The target was a cytochrome P450 from Mesangiospermae.

Target sequence: MFVAGVDTMSLTLEWAFSLLVNNPDKLHKARSEIDSHVQGHVLDDSDLTNLPYLHCIIHETLRLYPAAPLLLPHASSEDCTVGGYNIPRGTILFTNIWGIHRDPKVWEEPTTFIPERFEDVHGEREMGIKFSPFGVGRRSCPGAGMSMRMLPLALGTLIQCFEWERVGREQVEMDEHSTGVTMPKAMPLVAMCKPRSNMVNALSQI

Starting nanobody, numbered sequentially along the chain: DVQLQASGGGSVQAGGSLRLSCVASQNLSDFVFLGWYRQVPGSQRERVALILLFLTLYAGSVEGRFTISRDNAKNSIYLQMNNLKPEDSAVYYCRALGLGDYWGQGTQVTVSS

Backbone model:
Amino acid sequence: MFVAGVDTMSLTLEWAFSLLVNNPDKLHKARSEIDSHVQGHVLDDSDLTNLPYLHCIIHETLRLYPAAPLLLPHASSEDCTVGGYNIPRGTILFTNIWGIHRDPKVWEEPTTFIPERFEDVHGEREMGIKFSPFGVGRRSCPGAGMSMRMLPLALGTLIQCFEWERVGREQVEMDEHSTGVTMPKAMPLVAMCKPRSNMVNALSQI
Amino acid sequence: DVQLQASGGGSVQAGGSLRLSCVASQNLSDFVFLGWYRQVPGSQRERVALILLFLTLYAGSVEGRFTISRDNAKNSIYLQMNNLKPEDSAVYYCRALGLGDYWGQGTQVTVSS
């Protein structure tokens, strides 16, 4: 079994912030949602159900930059036939979810960051096979539930508490670097970050 | 449940250095905030240094003298304290906050003039 990098949440957060810094209207929309629902404290787990746009950002980030673009490999447990081919027991199977998530037959403007495409969806399970960042079927990722709680908590906290800006006027580089099971950025995110003035008191209390 | 074990405190003369350590029983990736706090008896606990994922924040009184860091392989959070002053004397607590909020047991730092 391939072991994904231990910081896959950090990878996803870096992709999300790279996307948000390159799309400031989406960043501002997420911040406005947080500001209208979370008052006087750093957001916590109980606030997350009130933040649907934040979840849309996470889903769209995972569509474009899944943490494991080929998922975890699985070996077949028995000899079987698939698509007319005999598949011996122990054959290692990969799922190219990076390709599925970018298929123009499935997704309008498949390479464009559009969190709004998820506004009428209540989770990745409703999308079936076309959106499978943690896999589908019998052996889906066991940590998916934890990731779907921790990612919005972490991303929402960073959006709530800090101002984020590009360094200079150039877009953040979005090229991938595949070195194994995960897909880190080829060029690390570099951005300006400072505490928001209205969050100084709330930050002092954590 | 998560356990945090703080260590590395002790007595030192002003101008000296100490390094605090905090070992977590679970992966540090499970938390949003990792930090060091301190408390003098009779006062409220104050934040000294904080890691928010990949960002670090410091209290103004320790900026430039203290450095917070983490080692994910060892599930450990560190506080390097340089150029210590008598007013840095306190019990120092590590904290890990995510879906739950966990504190270490504390380690005493005493800086003599």
């Amino acid at each position: 079994m391939f072991v994904a990098g231990v910081d896959t949440m950090s990878l996803t957060l870096e992709w999300a912030f790279s996307l948000l810094v390159n799309n400031p209207d989406k960043l501002h929309k997420a911040r406005s949602e947080i500001d209208s629902h979370v008052q006087g404290h750093v957001l916590d787990d109980s606030d997350l159900t009130n933040l649907p746009y934040l979840h849309c950002i996470i889903h769209e980030t995972l569509r474009l930059y899944p943490a494991a673009p080929l998922l975890l490999p699985h070996a077949s447990s028995e000899d079987c036939t698939v698509g007319g081919y005999n598949i011996p027991r122990g054959t290692i199977l990969f799922t190219n979810i990076w390709g599925i998530h970018r298929d123009p037959k499935v997704w309008e403007e498949p390479t464009t960051f559009i969190p709004e495409r998820f506004e009428d969806v209540h989770g990745e399970r409703e999308m079936g096979i076309k959106f499978s960042p943690f896999g589908v079927g019998r052996r889906s990722c066991p940590g998916a539930g934890m990731s779907m709680r921790m990612l919005p908590l972490a991303l929402g906290t960073l959006i709530q508490c800090f101002e984020w800006e590009r360094v200079g006027r150039e877009q953040v580089e979005m090229d991938e670097h595949s070195t194994g099971v995960t897909m880190p950025k080829a060029m690390p995110l570099v951005a300006m970050c400072k505490p928001r003035s209205n969050m100084v008191n709330a930050l002092s209390q954590i | 449940d998560v356990q945090l074990q703080a260590s590395g405190g002790g007595s030192v003369q002003a101008g000296g250095s100490l390094r605090l350590s905090c070992v977590a029983s679970q992966n540090l990736s499970d938390f949003v905030f990792l930090g060091w706090y301190r408390q003098v008896p009779g006062s409220q606990r104050e934040r000294v240094a904080l890691i928010l994922l990949f960002l670090t924040l410091y209290a103004g009184s320790v900026e430039g003298r203290f450095t917070i860091s983490r080692d994910n392989a060892k599930n450990s959070i560190y506080l390097q304290m340089n150029n210590l002053k008598p007013e840095d004397s306190a019990v120092y607590y590590c904290r890990a906050l995510g879906l739950g909020d966990y504190w270490g047991q504390g380690t005493q730092v005493t800086v003599s003039s």

All structures and outcomes here were computed rather than measured, so they remain unverified predictions.

The first mutant, L50I, ranked lower than the starting design. Leu50, in the binder's CDR2, had rested against the target's Ile206, and the mutant could not be placed reliably. Isoleucine is just as hydrophobic but branches nearer the backbone, so shape may have mattered.

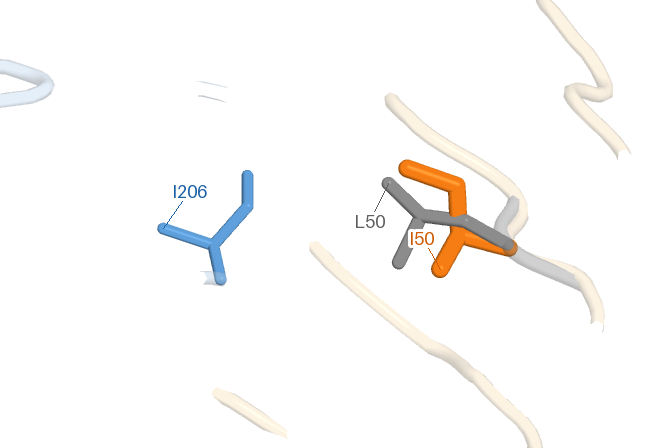
L50I is overlaid on the earlier pose near Ile206, with the old side chain gray, the new one orange and the target blue. Here and below, any dashes link polar atoms that lie close in one sampled model; the text follows the consensus of the predictions, so the two can differ.

L50H was also inferior by the score, and its position on the target was uncertain. A polar histidine ring is plausibly a poorer partner than leucine for the hydrocarbon side chain of the target's Ile206.

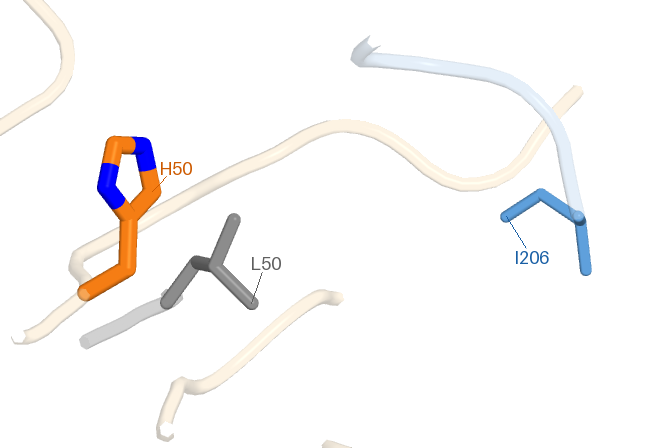
L50H is shown beside the target's Ile206.

S29F, in CDR1, left the ranking about the same. Serine had only grazed the target's Val6, Asp7 and Met9. Phenylalanine settled against Asp7, while the binder's Leu99 lost the target's Met146. With no net gain, serine stayed.

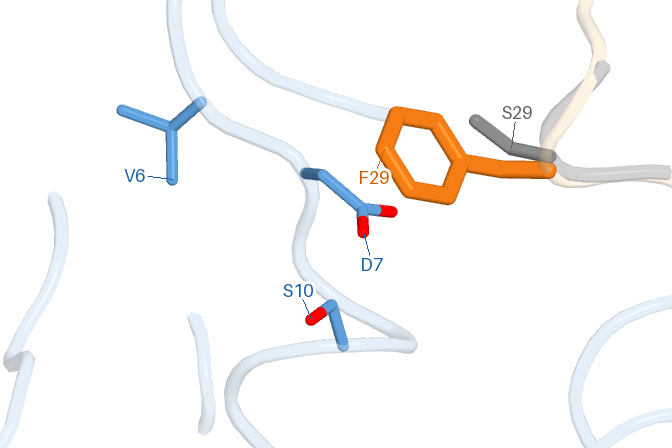
S29F is shown with the target's Val6, Asp7 and Ser10.

R95Q, in CDR3, was computed to be unfavorable. Arg95 had made only glancing contact with the target's Ile206, yet a shorter, neutral glutamine left the model without a dependable arrangement. That faint contact did not explain the loss.

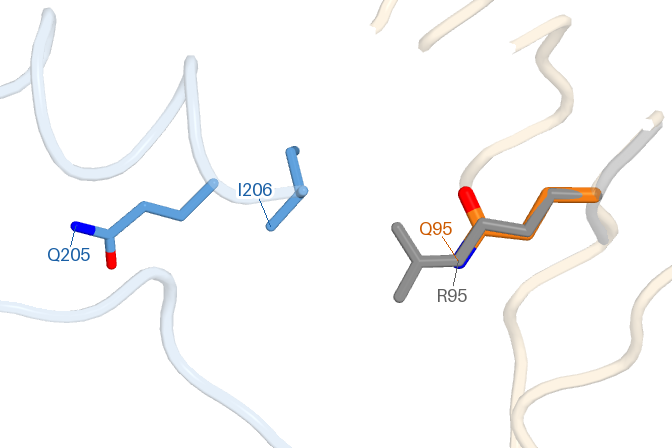
R95Q is overlaid on the earlier pose near the target's Gln205 and Ile206.

The CDR2 pair L53N and L57F ranked lower and gave no trustworthy complex. Leu53 had lain against the target's Leu13, Ala154 and Leu158, and Leu57 against Phe162. Polar asparagine might suit that greasy patch poorly, but the two edits could not be judged separately.

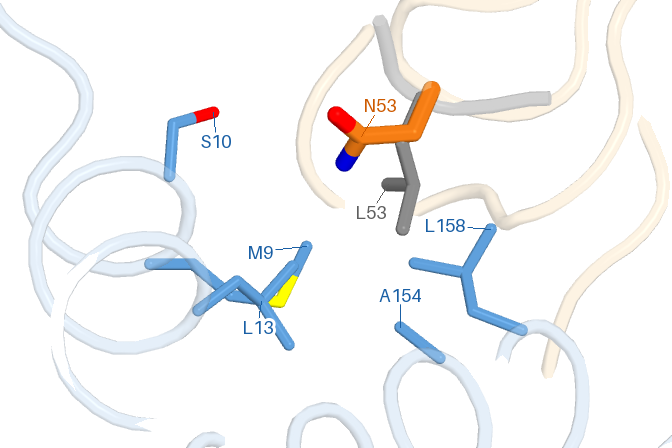
L53N is shown among the target's Met9, Ser10, Leu13, Ala154 and Leu158.

F33L, in CDR1, was far inferior by the score. Phe33 had spanned the target's Val42, Thr157 and Ile206, and with leucine the placement became uncertain. Hydrophobicity alone seemed insufficient here, perhaps because a broad, flat ring was needed.

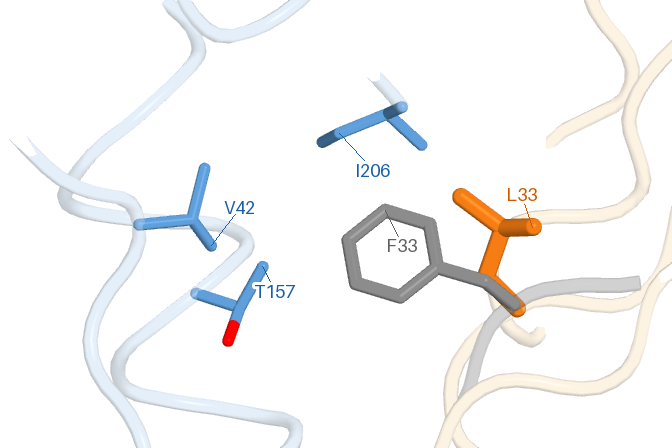
F33L is shown with the target's Val42, Thr157 and Ile206.

F31L ranked lower, again without a reliable placement. The binder's Phe31 had merely brushed the target's Met150, so direct contact explained little. The ring may instead have helped shape CDR1.

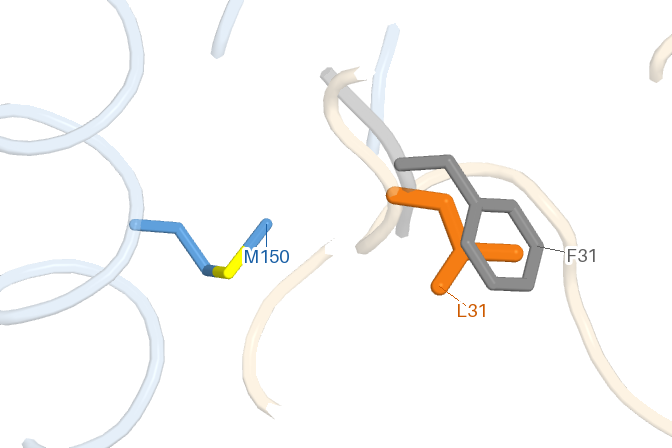
F31L is shown next to the target's Met150.

Together, S29E and G98T were computed to be unfavorable. Ser29 had skimmed the target's Val6, Asp7 and Met9, and Gly98 in CDR3 had skimmed Leu153. One edit added charge and the other restricted a flexible backbone, but with no clear structure, neither could be singled out.

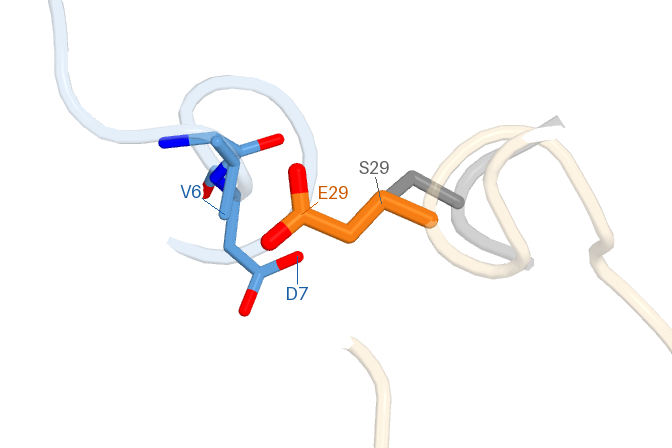
S29E is overlaid on the earlier pose near the target's Val6 and Asp7.

Combining L50I with R95A ranked far lower and left the binding geometry unresolved. Both positions had been near the target's Ile206. L50I alone had cost less, suggesting that trimming Arg95 to alanine added to the damage.

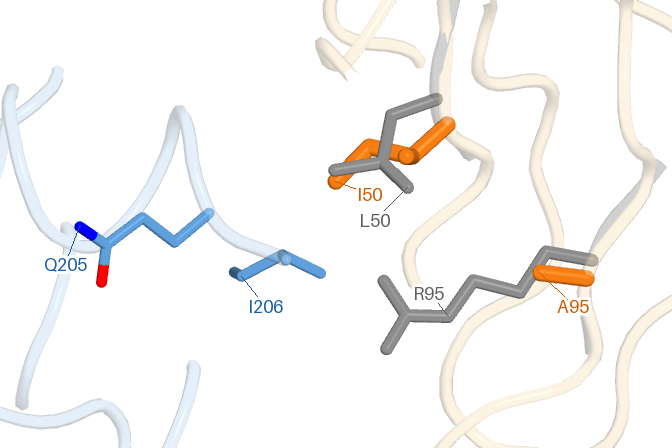
L50I and R95A are shown with the target's Gln205 and Ile206.

V32L, in CDR1, was superior by the score and became the best design so far. Valine had touched the target's helical residues Leu153 and Ala154; leucine kept them and reached Thr157, probably covering the helix more fully. The binder's Leu97 also gained the target's Ile206, although Phe33 lost Val42, Leu55 lost Trp164 and Leu57 lost Phe162.

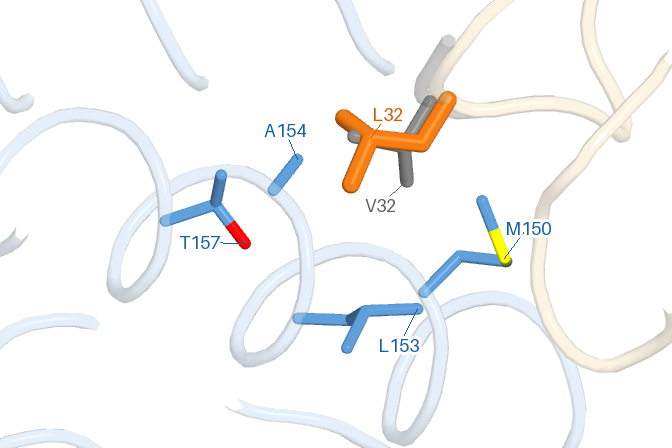
V32L is shown against the target's Met150, Leu153, Ala154 and Thr157.

On this Leu32 background, S29F was computed to be neutral and was not kept. Where serine had lightly met the target's Asp7 and Met9, the ring leaned on both and on Ser10, while the binder's Leu99 lost Arg149. Added contact at this position again brought no advantage.

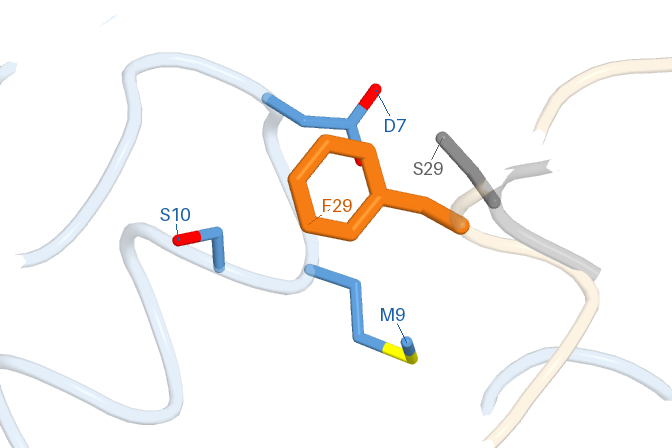
S29F is shown with the target's Asp7, Met9 and Ser10.

L99T was computed to be strongly unfavorable, and no convincing complex emerged. Leu99 in CDR3 had nestled among the target's Asp45, Met146, Arg149 and Met150. Short, polar threonine probably could not replace its contact with the methionines and the hydrocarbon stretch of the arginine.

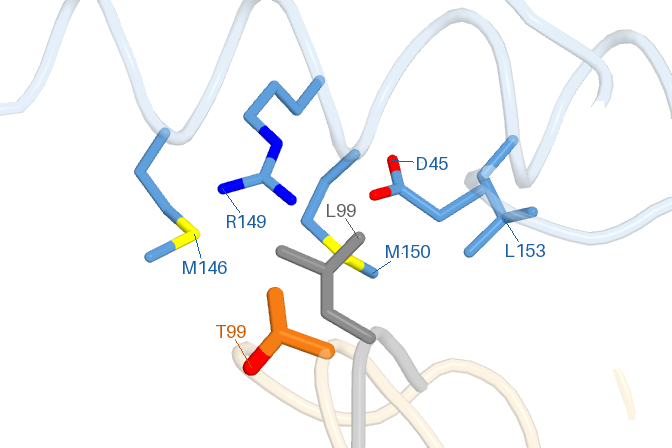
L99T is overlaid on the earlier pose among the target's Asp45, Met146, Arg149, Met150 and Leu153.

L55G ranked far lower than the best design so far, with its placement in doubt. Leu55 in CDR2 had covered the target's strand residues Phe162 and Cys193. Glycine removed that side chain entirely, likely leaving the hydrophobic surface bare and loosening the loop.

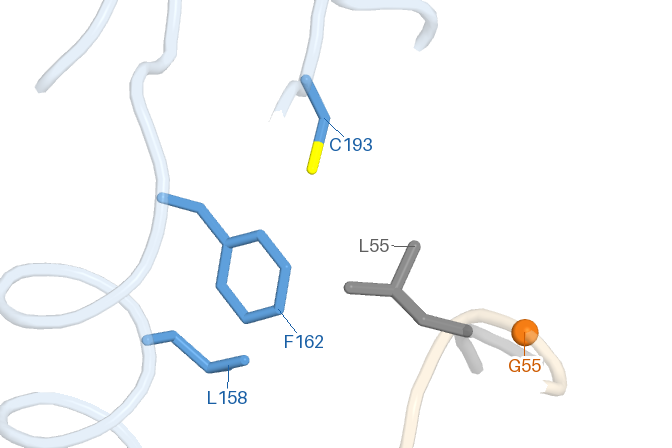
L55G is shown with the target's Leu158, Phe162 and Cys193.

S29E with F33Y was computed to be favorable, and both edits were carried forward. Glu29 sat near the target's Asp7, a normally repulsive pairing, while Tyr33 kept Ile206 but gave up Thr157. The binder's Leu50 and Leu97 also lost their close contact with Ile206. These changes did not explain the gain, and neither edit could claim it alone.

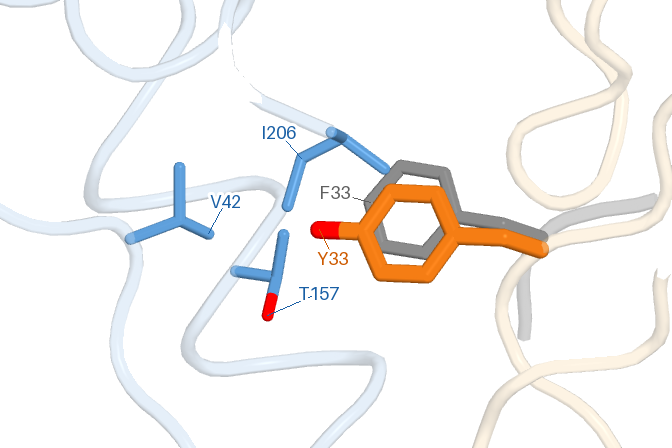
F33Y is shown with the target's Val42, Thr157 and Ile206.

Y33V was far inferior by the score. Tyrosine had pressed against the target's Ile206, but valine scarcely reached it, and the binder's Leu52 lost the target's Thr157. Taken with F33L, this suggested that position 33 needed the size of an aromatic ring.

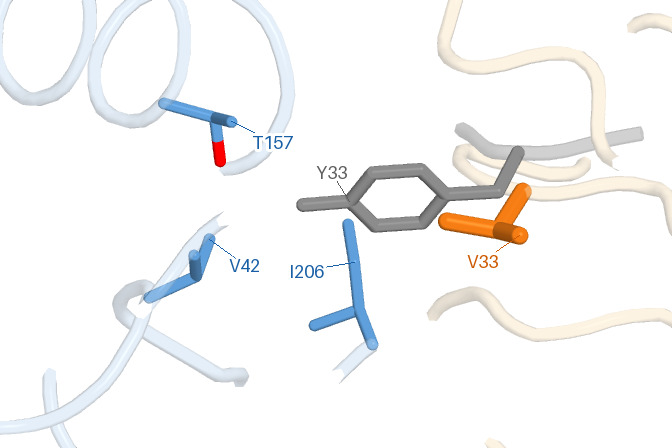
Y33V is shown with the target's Val42, Thr157 and Ile206.

L97Y, in CDR3, ranked about level with the best design so far and was dropped. It traded a faint contact with the target's Ile206 for one with Asp44. The binder's Arg47 hydrogen-bonded to the Ile206 backbone, Leu50 regained that residue, and Glu29 moved away from Asp7. However, Leu52 lost Thr157 and Leu53 lost Leu13, so the changes may have cancelled.

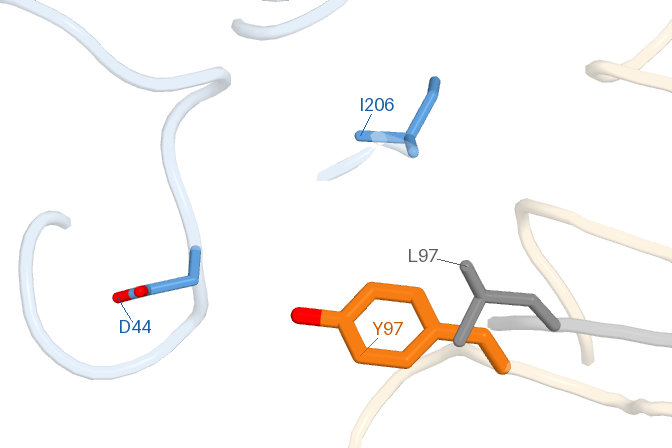
L97Y is shown with the target's Asp44 and Ile206.

L55Y ranked higher and became the best design so far. Leucine had touched the target's Phe162 and Cys193; tyrosine kept Phe162 and extended to Phe2, Pro195 and Met199, a nonpolar surface that plausibly suited a large ring. The binder's Phe54 took over Cys193, Tyr33 gained Leu203, Leu50 regained Ile206, and Glu29 drew away from Asp7. The improvement came despite Leu53 losing Leu13 and Ala154.

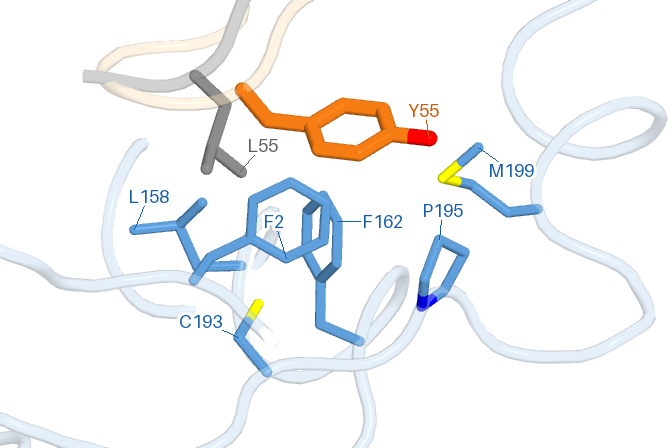
L55Y is shown among the target's Phe2, Leu158, Phe162, Cys193, Pro195 and Met199.

The double reversion Y33F and Y55L was computed to be unfavorable. Phe33 held the target's Ile206 but not Leu203, and Leu55 touched Phe2, Phe162 and Cys193 but missed Pro195 and Met199. The binder's Phe54 exchanged Leu158 for Ala4. This agreed with the earlier benefit of Tyr55, though it did not isolate the role of Tyr33.

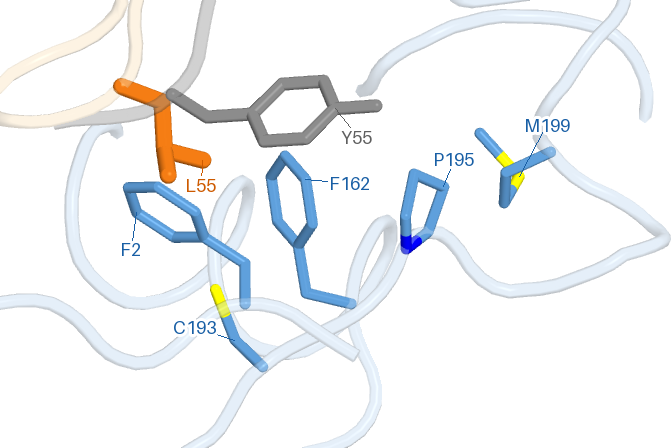
Y55L is shown among the target's Phe2, Phe162, Cys193, Pro195 and Met199.

The best design overall carried S29E, V32L, F33Y and L55Y. It ranked far higher than the start, and its predicted interface was moderately confident.

Final sequence: DVQLQASGGGSVQAGGSLRLSCVASQNLEDFLYLGWYRQVPGSQRERVALILLFYTLYAGSVEGRFTISRDNAKNSIYLQMNNLKPEDSAVYYCRALGLGDYWGQGTQVTVSS

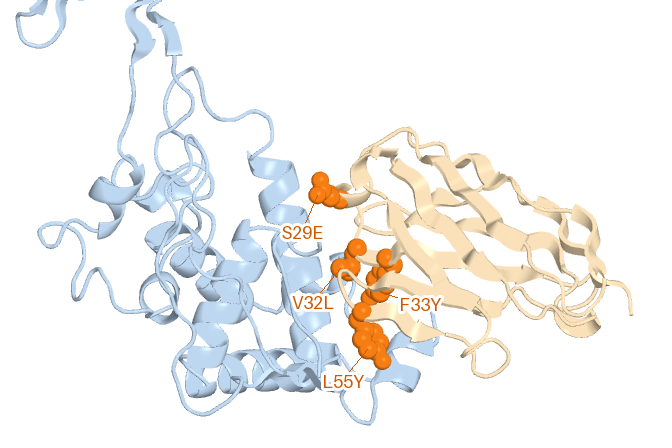
The whole final complex is shown with the target pale blue, the binder pale orange and the side chains that differ from the start as orange spheres.

For this target, the predictions favored a largely hydrophobic binding face. In the binder's CDR1, they preferred leucine at 32, against the target's Leu153, Ala154 and Thr157, and an aromatic ring at 33, by Leu203 and Ile206. In CDR2, they preferred leucine at 50, against Ile206, and tyrosine at 55, across Phe2, Phe162, Pro195 and Met199. The binder's Leu52, Leu53 and Phe54 filled in around the target's Thr157, Leu158 and Trp164. CDR3 supplied Leu99 against Asp45, Arg149 and Met150, while framework Tyr37 met Ile206 and Arg47 hydrogen-bonded to the Leu203 backbone.

The predictions argued against smaller side chains at binder positions 33, 55 and 99, against isoleucine or histidine at 50, and against replacing Phe31 or Arg95 merely because they made little contact. Extra aromatic bulk at 29 or 97 offered no computed advantage; it paid at 55, where the target had more nonpolar surface within reach.